Designing a minibinder against a Methanoperedenaceae cytoplasmic protein

The target, a cytoplasmic protein from Candidatus Methanoperedenaceae or possibly one domain of it, has this sequence: MPVLKDIKQTIPELKPLLENDKVRLLDFKLQPGKKTAQHSHPDTAVYALNDQKLRFILPDDETKVVELKLGQAIWINAETHVVENIGKTEARGVVIELKK

The 94-residue minibinder starts as: GEEDTDGKYKIINLENFDAKSIKNPNQLEAILKKNNPGISPDLLRDIAYALFFVIKYIRRQQRKAKKKGGGGKKKEEEEEEEEEEEELEEEKKN

Co-folded model of the target and the binder:
């Protein structure tokens, strides 16, 4: 179980944009055919900045496929996952992590 | 098939609202409830607050890009002013 005490640890596909006591915003960018490393988020919303098709890979090998259109959002309960871009273009979005 | 995800992944329908007209999270909550009647109102409230922060962030970036003739400065006063007003209406200011 990862511990998020040190924010200097980031994955390249998630670039910090803003953080305060309530939220952390991250710029999400993932090239077609690529996967992130496994990482954890608290409860999170993702706002799609383009059409994209993603596969979320959970630690128990379950996968979920999500297709987002420009301007759609998806809510994801806190979890650990890998994200794979199974679409044909770069996937772009804003990730909003909620702090309690 | 692209089956819906179970309860953990929820697609939020934003097709019918104009982010530029949203001034506070209560407005966004009301729009989300209208557009997503099958989703829990409590969840939509949480989502509205999260998306409202995204809207404020995007507005700030757009203002910086528009102002930056030679180096968009952190002239946060205008952005802070708008952000502060919106937060004050929806949250208790101490």
């Amino acid at each position: 179980m990862p511990v998020l005490k040190d924010i200097k640890q980031t994955i390249p596909e998630l670039k910090p944009l803003l953080e305060n006591d309530k939220v952390r915003l991250l710029d999400f960018k993932l090239q077609p055919g690529k996967k992130t490393a496994q990482h954890s988020h608290p409860d999170t919303a993702v706002y799609a900045l383009n059409d994209q098709k993603l596969r979320f890979i959970l630690p128990d090998d379950e996968t979920k496929v999500v297709e987002l259109k420009l301007g759609q959002a998806i809510w994801i309960n806190a979890e650990t996952h890998v994200v794979e871009n199974i679409g044909k273009t770069e996937a772009r979005g804003v990730v909003i992590e909620l702090k309690k | 098939g692209e089956e819906d995800t179970d309860g953990k992944y929820k697609i939020i329908n934003l097709e019918n609202f104009d982010a530029k007209s949203i001034k506070n999270p209560n407005q966004l909550e009301a729009i989300l409830k209208k557009n997503n009647p099958g989703i829990s109102p409590d969840l939509l409230r949480d989502i509205a607050y999260a998306l409202f922060f995204v809207i404020k962030y995007i507005r700030r970036q757009q203002r910086k890009a528009k102002k930056k003739g030679g180096g968009g400065k952190k002239k946060e006063e205008e952005e802070e002013e708008e952000e502060e007003e919106e937060e004050l209406e929806e949250e208790k200011k101490n």

The site lies mostly on the target's strands. The binder's first strand pairs with the target backbone at A73 and W75, and binder Y9 rests among target F56, I74 and I76. The binder's second helix covers a largely hydrophobic surface that includes target V23, L25, Y47, W75, V94 and I96.

All structures and binding effects described here are computed rather than measured. Each variant carries replacements in the binder and is compared with the parent sequence, the best design up to that point.

What happens with L14I and L51A? The pair is computed to be unfavorable. In the parent, loop residue L14 touches target Y47, Q72 and A73, and L51 in the second helix also meets Y47. The variant has no reliable pose. Reshaping one leucine and shortening the other may undermine this patch, but their effects cannot be separated.

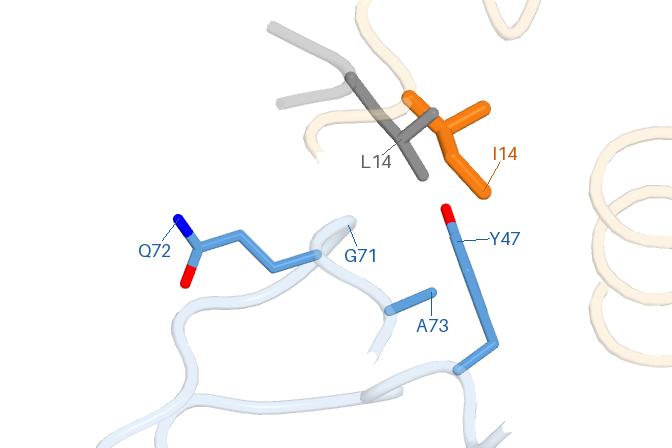
L14I beside target Y47, G71, Q72 and A73, with the old side chain gray, the new one orange and target residues blue. The close-ups each come from a single predicted structure, whose polar contacts are dashed; the discussion ignores those that don't recur across predictions.

How does T5E fare? It is computed to be neutral. This loop threonine has no lasting contact, and glutamate only grazes target K64, probably too loosely for the opposite charges to matter.

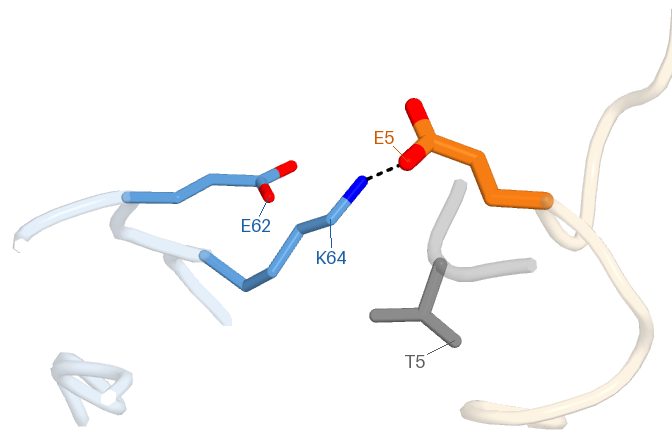
T5E near target E62 and K64, with the old binder laid onto the new pose.

What do D46R and I47A do to the second helix? Together they are computed to be strongly favorable. Where D46 had no stable partner, arginine forms a salt bridge with target D43 and lies against target W75. Alanine keeps the isoleucine's contact with W75. Elsewhere, binder I11 and N13 engage target Q72, and binder L14 gains a backbone hydrogen bond to target G71. Complementary charge and reduced bulk may both help the binder settle, though neither is tested alone. This variant becomes the parent sequence.

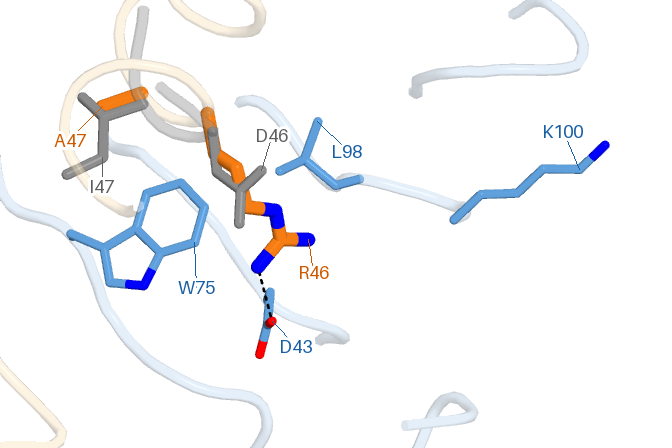
D46R and I47A with target D43, W75, L98 and K100.

What follows from A50L with L51Q? The result is computed to be strongly unfavorable. In the parent, A50 sits against target I96 and L98, and L51 against target A45, Y47 and A73. No dependable pose remains. A polar amide on that hydrophobic patch could be costly, as could extra bulk next door.

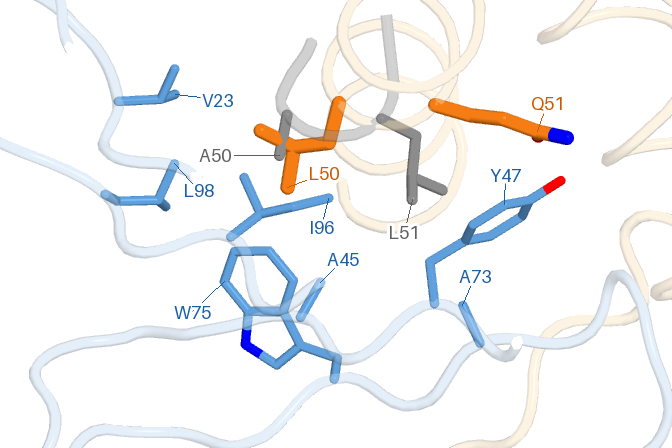
A50L and L51Q with target A45, Y47, A73, I96 and L98.

And A50P with N94D? The computed effect is negligible. Proline keeps the contacts with target I96 and L98, while the binder's last residue loses a faint touch on target K22. Binder Y49 gains contact with K22, but binder K8 loses its backbone bond to target N77, perhaps an even trade.

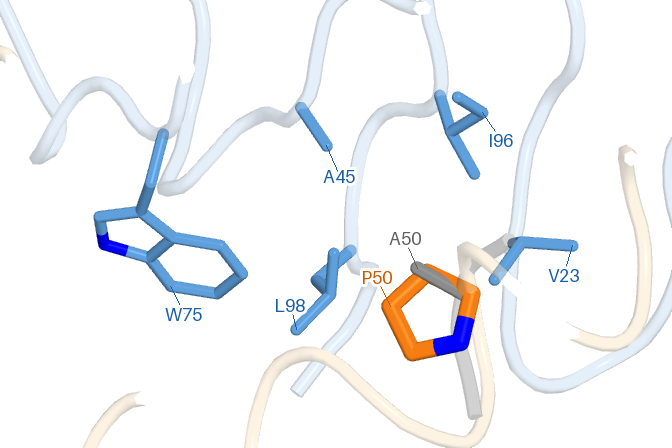
A50P with target V23, I96 and L98.

How do I11V and L43M compare with the parent? They are computed to be about equivalent. In the first strand, valine retains target Q72 and adds L68. In the second helix, methionine lies on target W75 as leucine did. Both replacements preserve hydrophobic character, which may explain the tolerance.

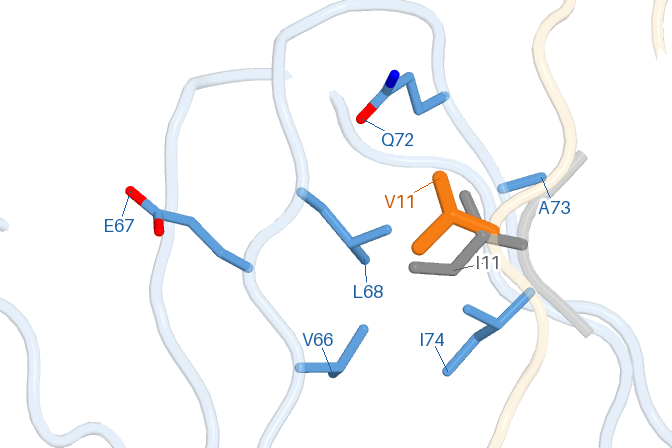
I11V with target L68, Q72 and I74.

What comes of K10T and I58L? This variant is computed to be favorable. Threonine, a residue well suited to strands, keeps the lysine's backbone hydrogen bond to target W75. In the second helix, I58 had no consistent contact, whereas leucine reaches target Y47 and L49. That added packing is a plausible cause, although the credit belongs to the pair. Both are carried forward.

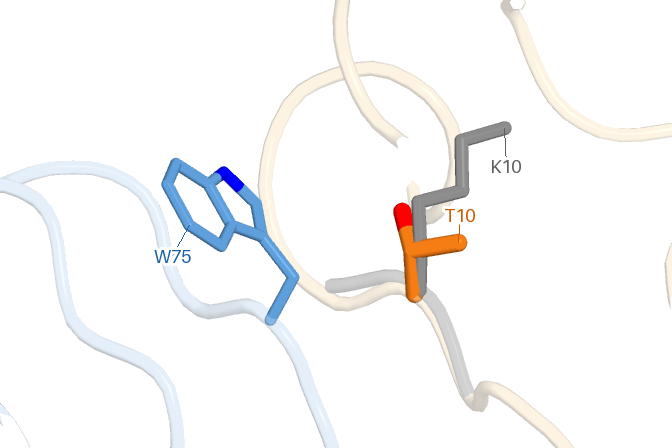
K10T beside target W75.

What is the effect of L14R with A50V? It is computed to be strongly unfavorable. Valine still meets target I96 and L98. Arginine, however, gives up the leucine's packing on target Y47, Q72 and A73 and its backbone bond to G71, which it now just brushes. The lost contacts point toward position 14, without clearing the valine.

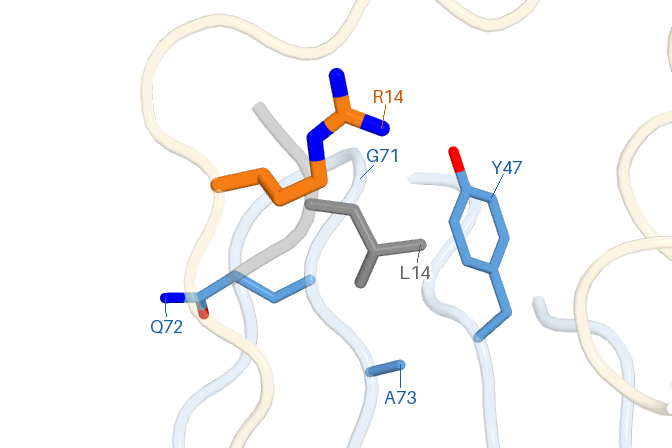
L14R with target Y47, G71, Q72 and A73.

What about L14K with K93P? These replacements are computed to be unfavorable. Position 93, in the third helix, is off the interface before and after. Lysine 14 keeps only a glancing contact with target Q72, and binder L51 loses target Y47. A charged side chain seems a poor substitute for leucine here.

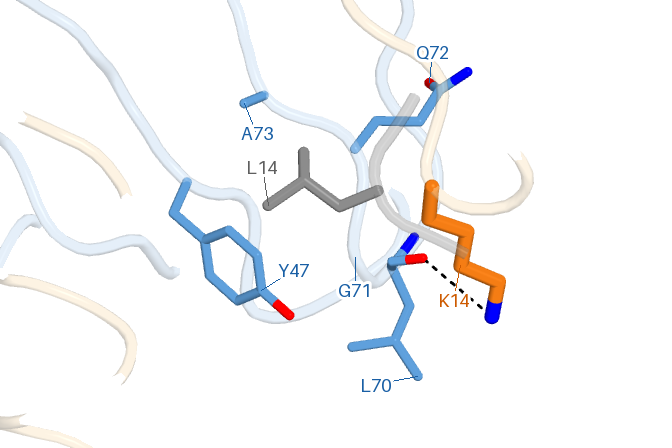
L14K with target Y47, G71, Q72 and A73.

How does A50L behave alongside N94P? The variant is computed to be neutral. Leucine keeps target I96 and L98 and adds T44, A45 and W75, while position 94 stays clear of the target. Position 50 thus appears to have room, suggesting that L51Q drove the earlier loss, although the parent has since changed.

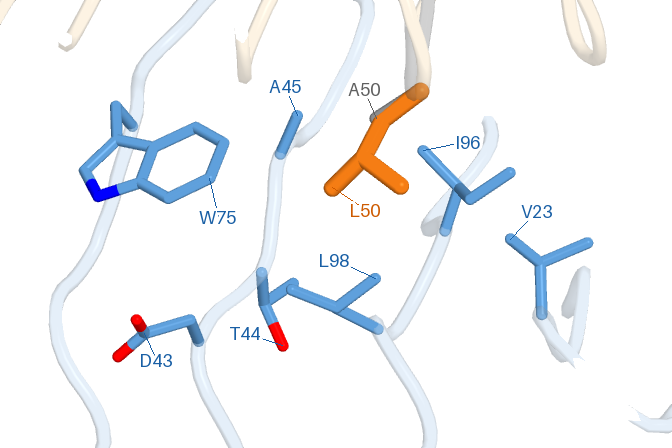
A50L with target T44, A45, W75, I96 and L98.

Where do F53L and E91D lead? Computed binding hardly changes. In the second helix, leucine covers target V23 and I96 as phenylalanine did, so the ring seems dispensable. Neither acid at position 91 holds a contact in this comparison.

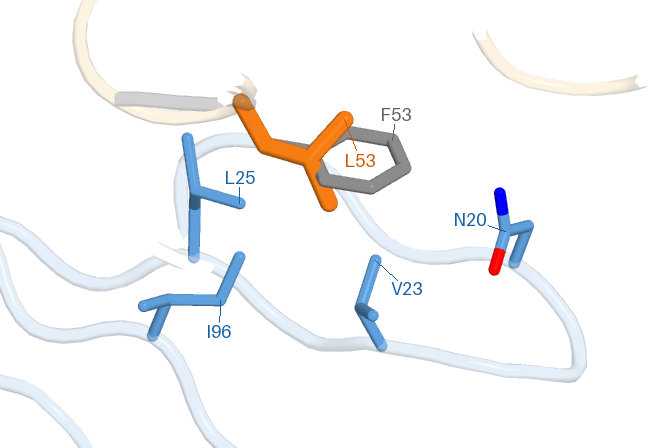
F53L with target V23, L25 and I96.

What does V54A do by itself? It is computed to be favorable. Valine in the second helix touches target Y47, V94 and I96, and alanine keeps only the last two. The contacts alone do not explain the gain, but a smaller side chain may let the helix sit more comfortably. V54A joins the parent sequence.

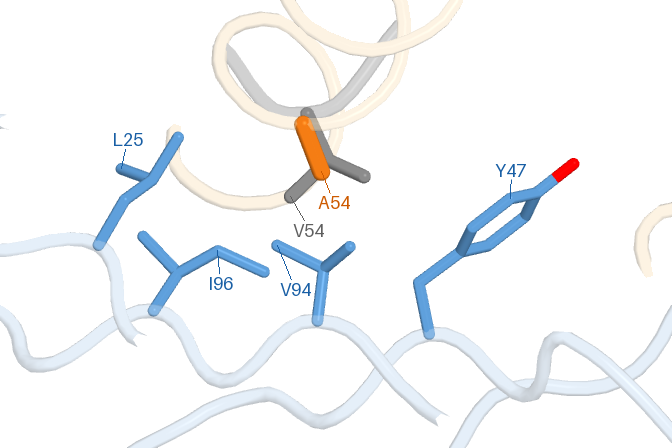
V54A with target Y47, V94 and I96.

How do Y49F and Q62A affect the second helix? They are computed to be neutral. Phenylalanine stays against target K22 but loses L98, and position 62 has no firm contact either way. The tyrosine hydroxyl appears to matter little.

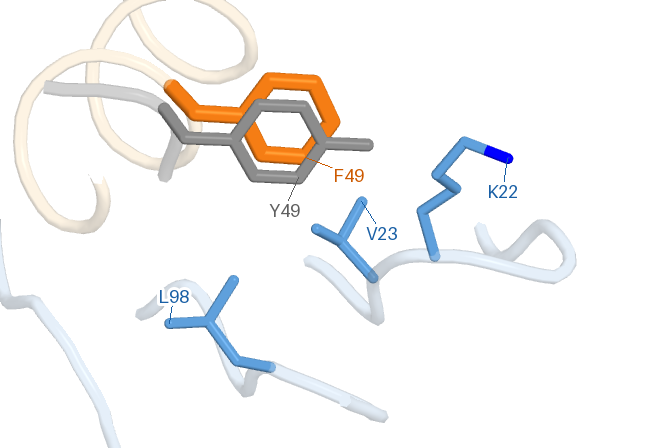
Y49F with target K22, V23 and L98.

What about T5K with A19V? The computation shows no real difference. Neither loop position engages the target, before or after replacement.

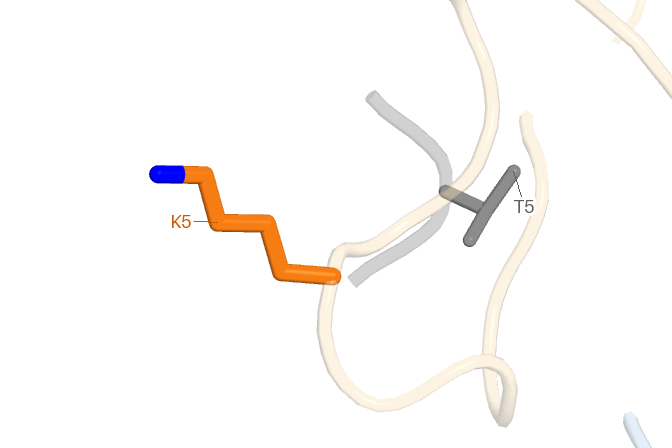
T5K, with the old binder laid onto the new pose and no target residue close enough to draw.

What do L88E and K92L do in the third helix? Their computed effect is neutral. Glutamate drops a marginal contact with target L18, and leucine 92 settles on target N20, where lysine only skimmed L18 and N20. These contacts seem peripheral.

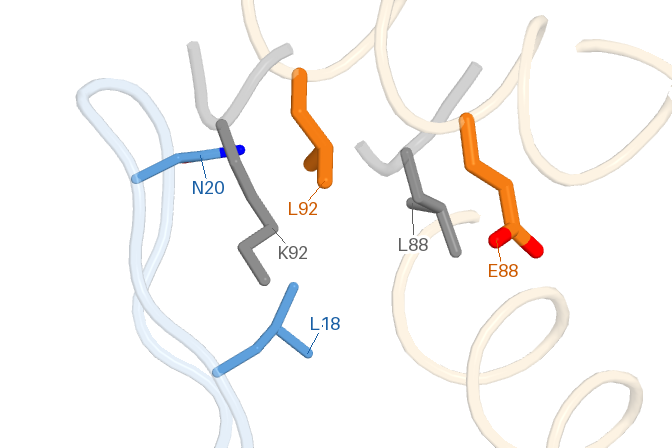
K92L and L88E near target L18 and N20, with the old binder laid onto the new pose.

How does E15F turn out? It too is computed to be neutral. A slight loop contact with target G71 becomes a backbone hydrogen bond, but the ring finds no packing partner.

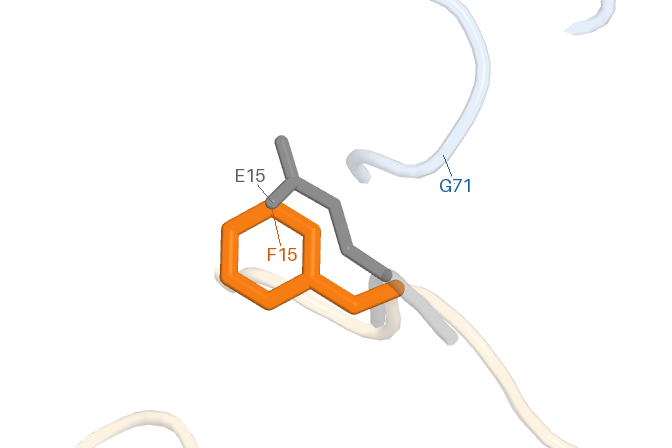
E15F beside target G71.

And K73S? Predicted binding stays about level. This loop position remains away from the target, while binder K8 gains a salt bridge to target E79 and binder R46 loses target L98.

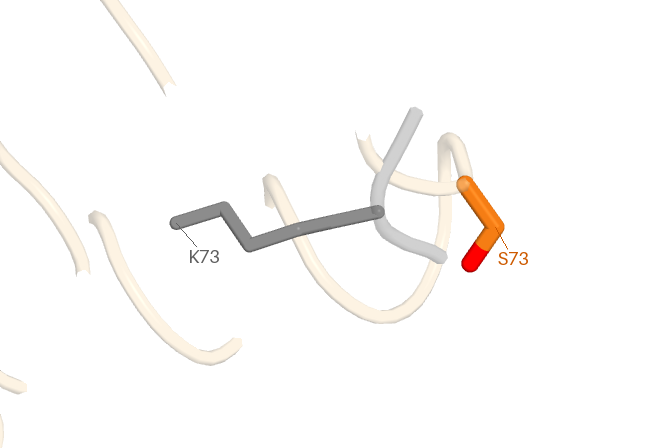
K73S, with the old binder laid onto the new pose and no target residue near enough to show.

What does K8Y change? It is computed to be neutral. The loop lysine's backbone bond to target N77 gives way to tyrosine packing on target L58 and K64 and a hydrogen bond to E79. The gains and losses may cancel.

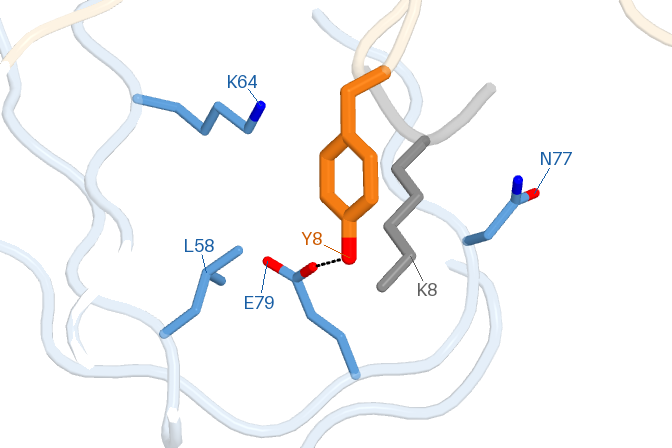
K8Y with target L58, K64, N77 and E79.

What results from I12Y with L14M? The combination is computed to be unfavorable. Tyrosine preserves the strand's backbone bond and packing with target A73 and adds W75. Methionine keeps target Y47 but loses G71, including the backbone bond. Since isoleucine and methionine both appear in unfavorable variants, position 14 may need leucine's shape as well as its hydrophobicity, though it is never changed alone.

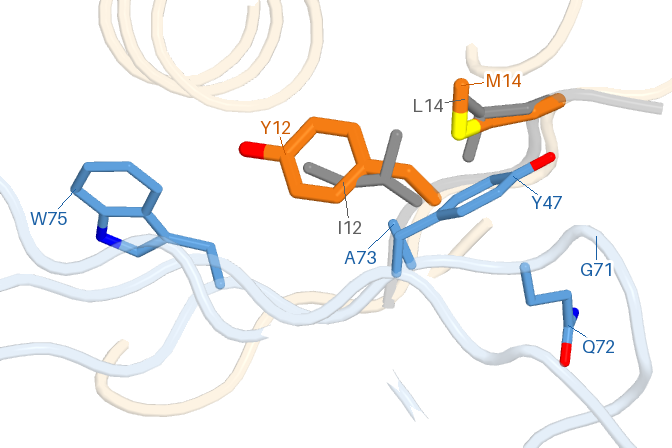
I12Y and L14M with target Y47, G71, A73 and W75.

The best design carries K10T, D46R, I47A, V54A and I58L. It has a confidently predicted interface and is computed to be strongly favorable relative to the start.

Its sequence is: GEEDTDGKYTIINLENFDAKSIKNPNQLEAILKKNNPGISPDLLRRAAYALFFAIKYLRRQQRKAKKKGGGGKKKEEEEEEEEEEEELEEEKKN

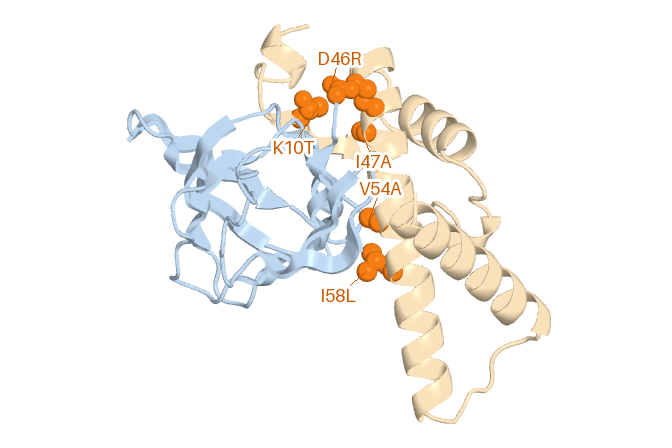
The final complex, with the target pale blue, the binder pale orange and side chains that differ from the start as orange spheres.

For this target, the predictions favor a binder strand paired with target A73 and W75, with the aromatic Y9 against target F56, I74 and I76 and leucine at position 14 beside target Y47 and G71. On the second helix, they favor arginine 46 facing target D43 together with alanine 47 against W75, leucine 51 on target A45, Y47 and A73, alanine 54 over target V94 and I96, and leucine 58 near target Y47, in combination with threonine 10 in the strand.

Binder positions 11, 43, 49, 50 and 53 appear to accept other nonpolar side chains, and the changes tried in the outer loops and third helix offer no predicted gain. The predictions argue against replacing L14, especially with a charged residue, against shrinking L51 or making it polar, and against assuming that more contacts mean a better design.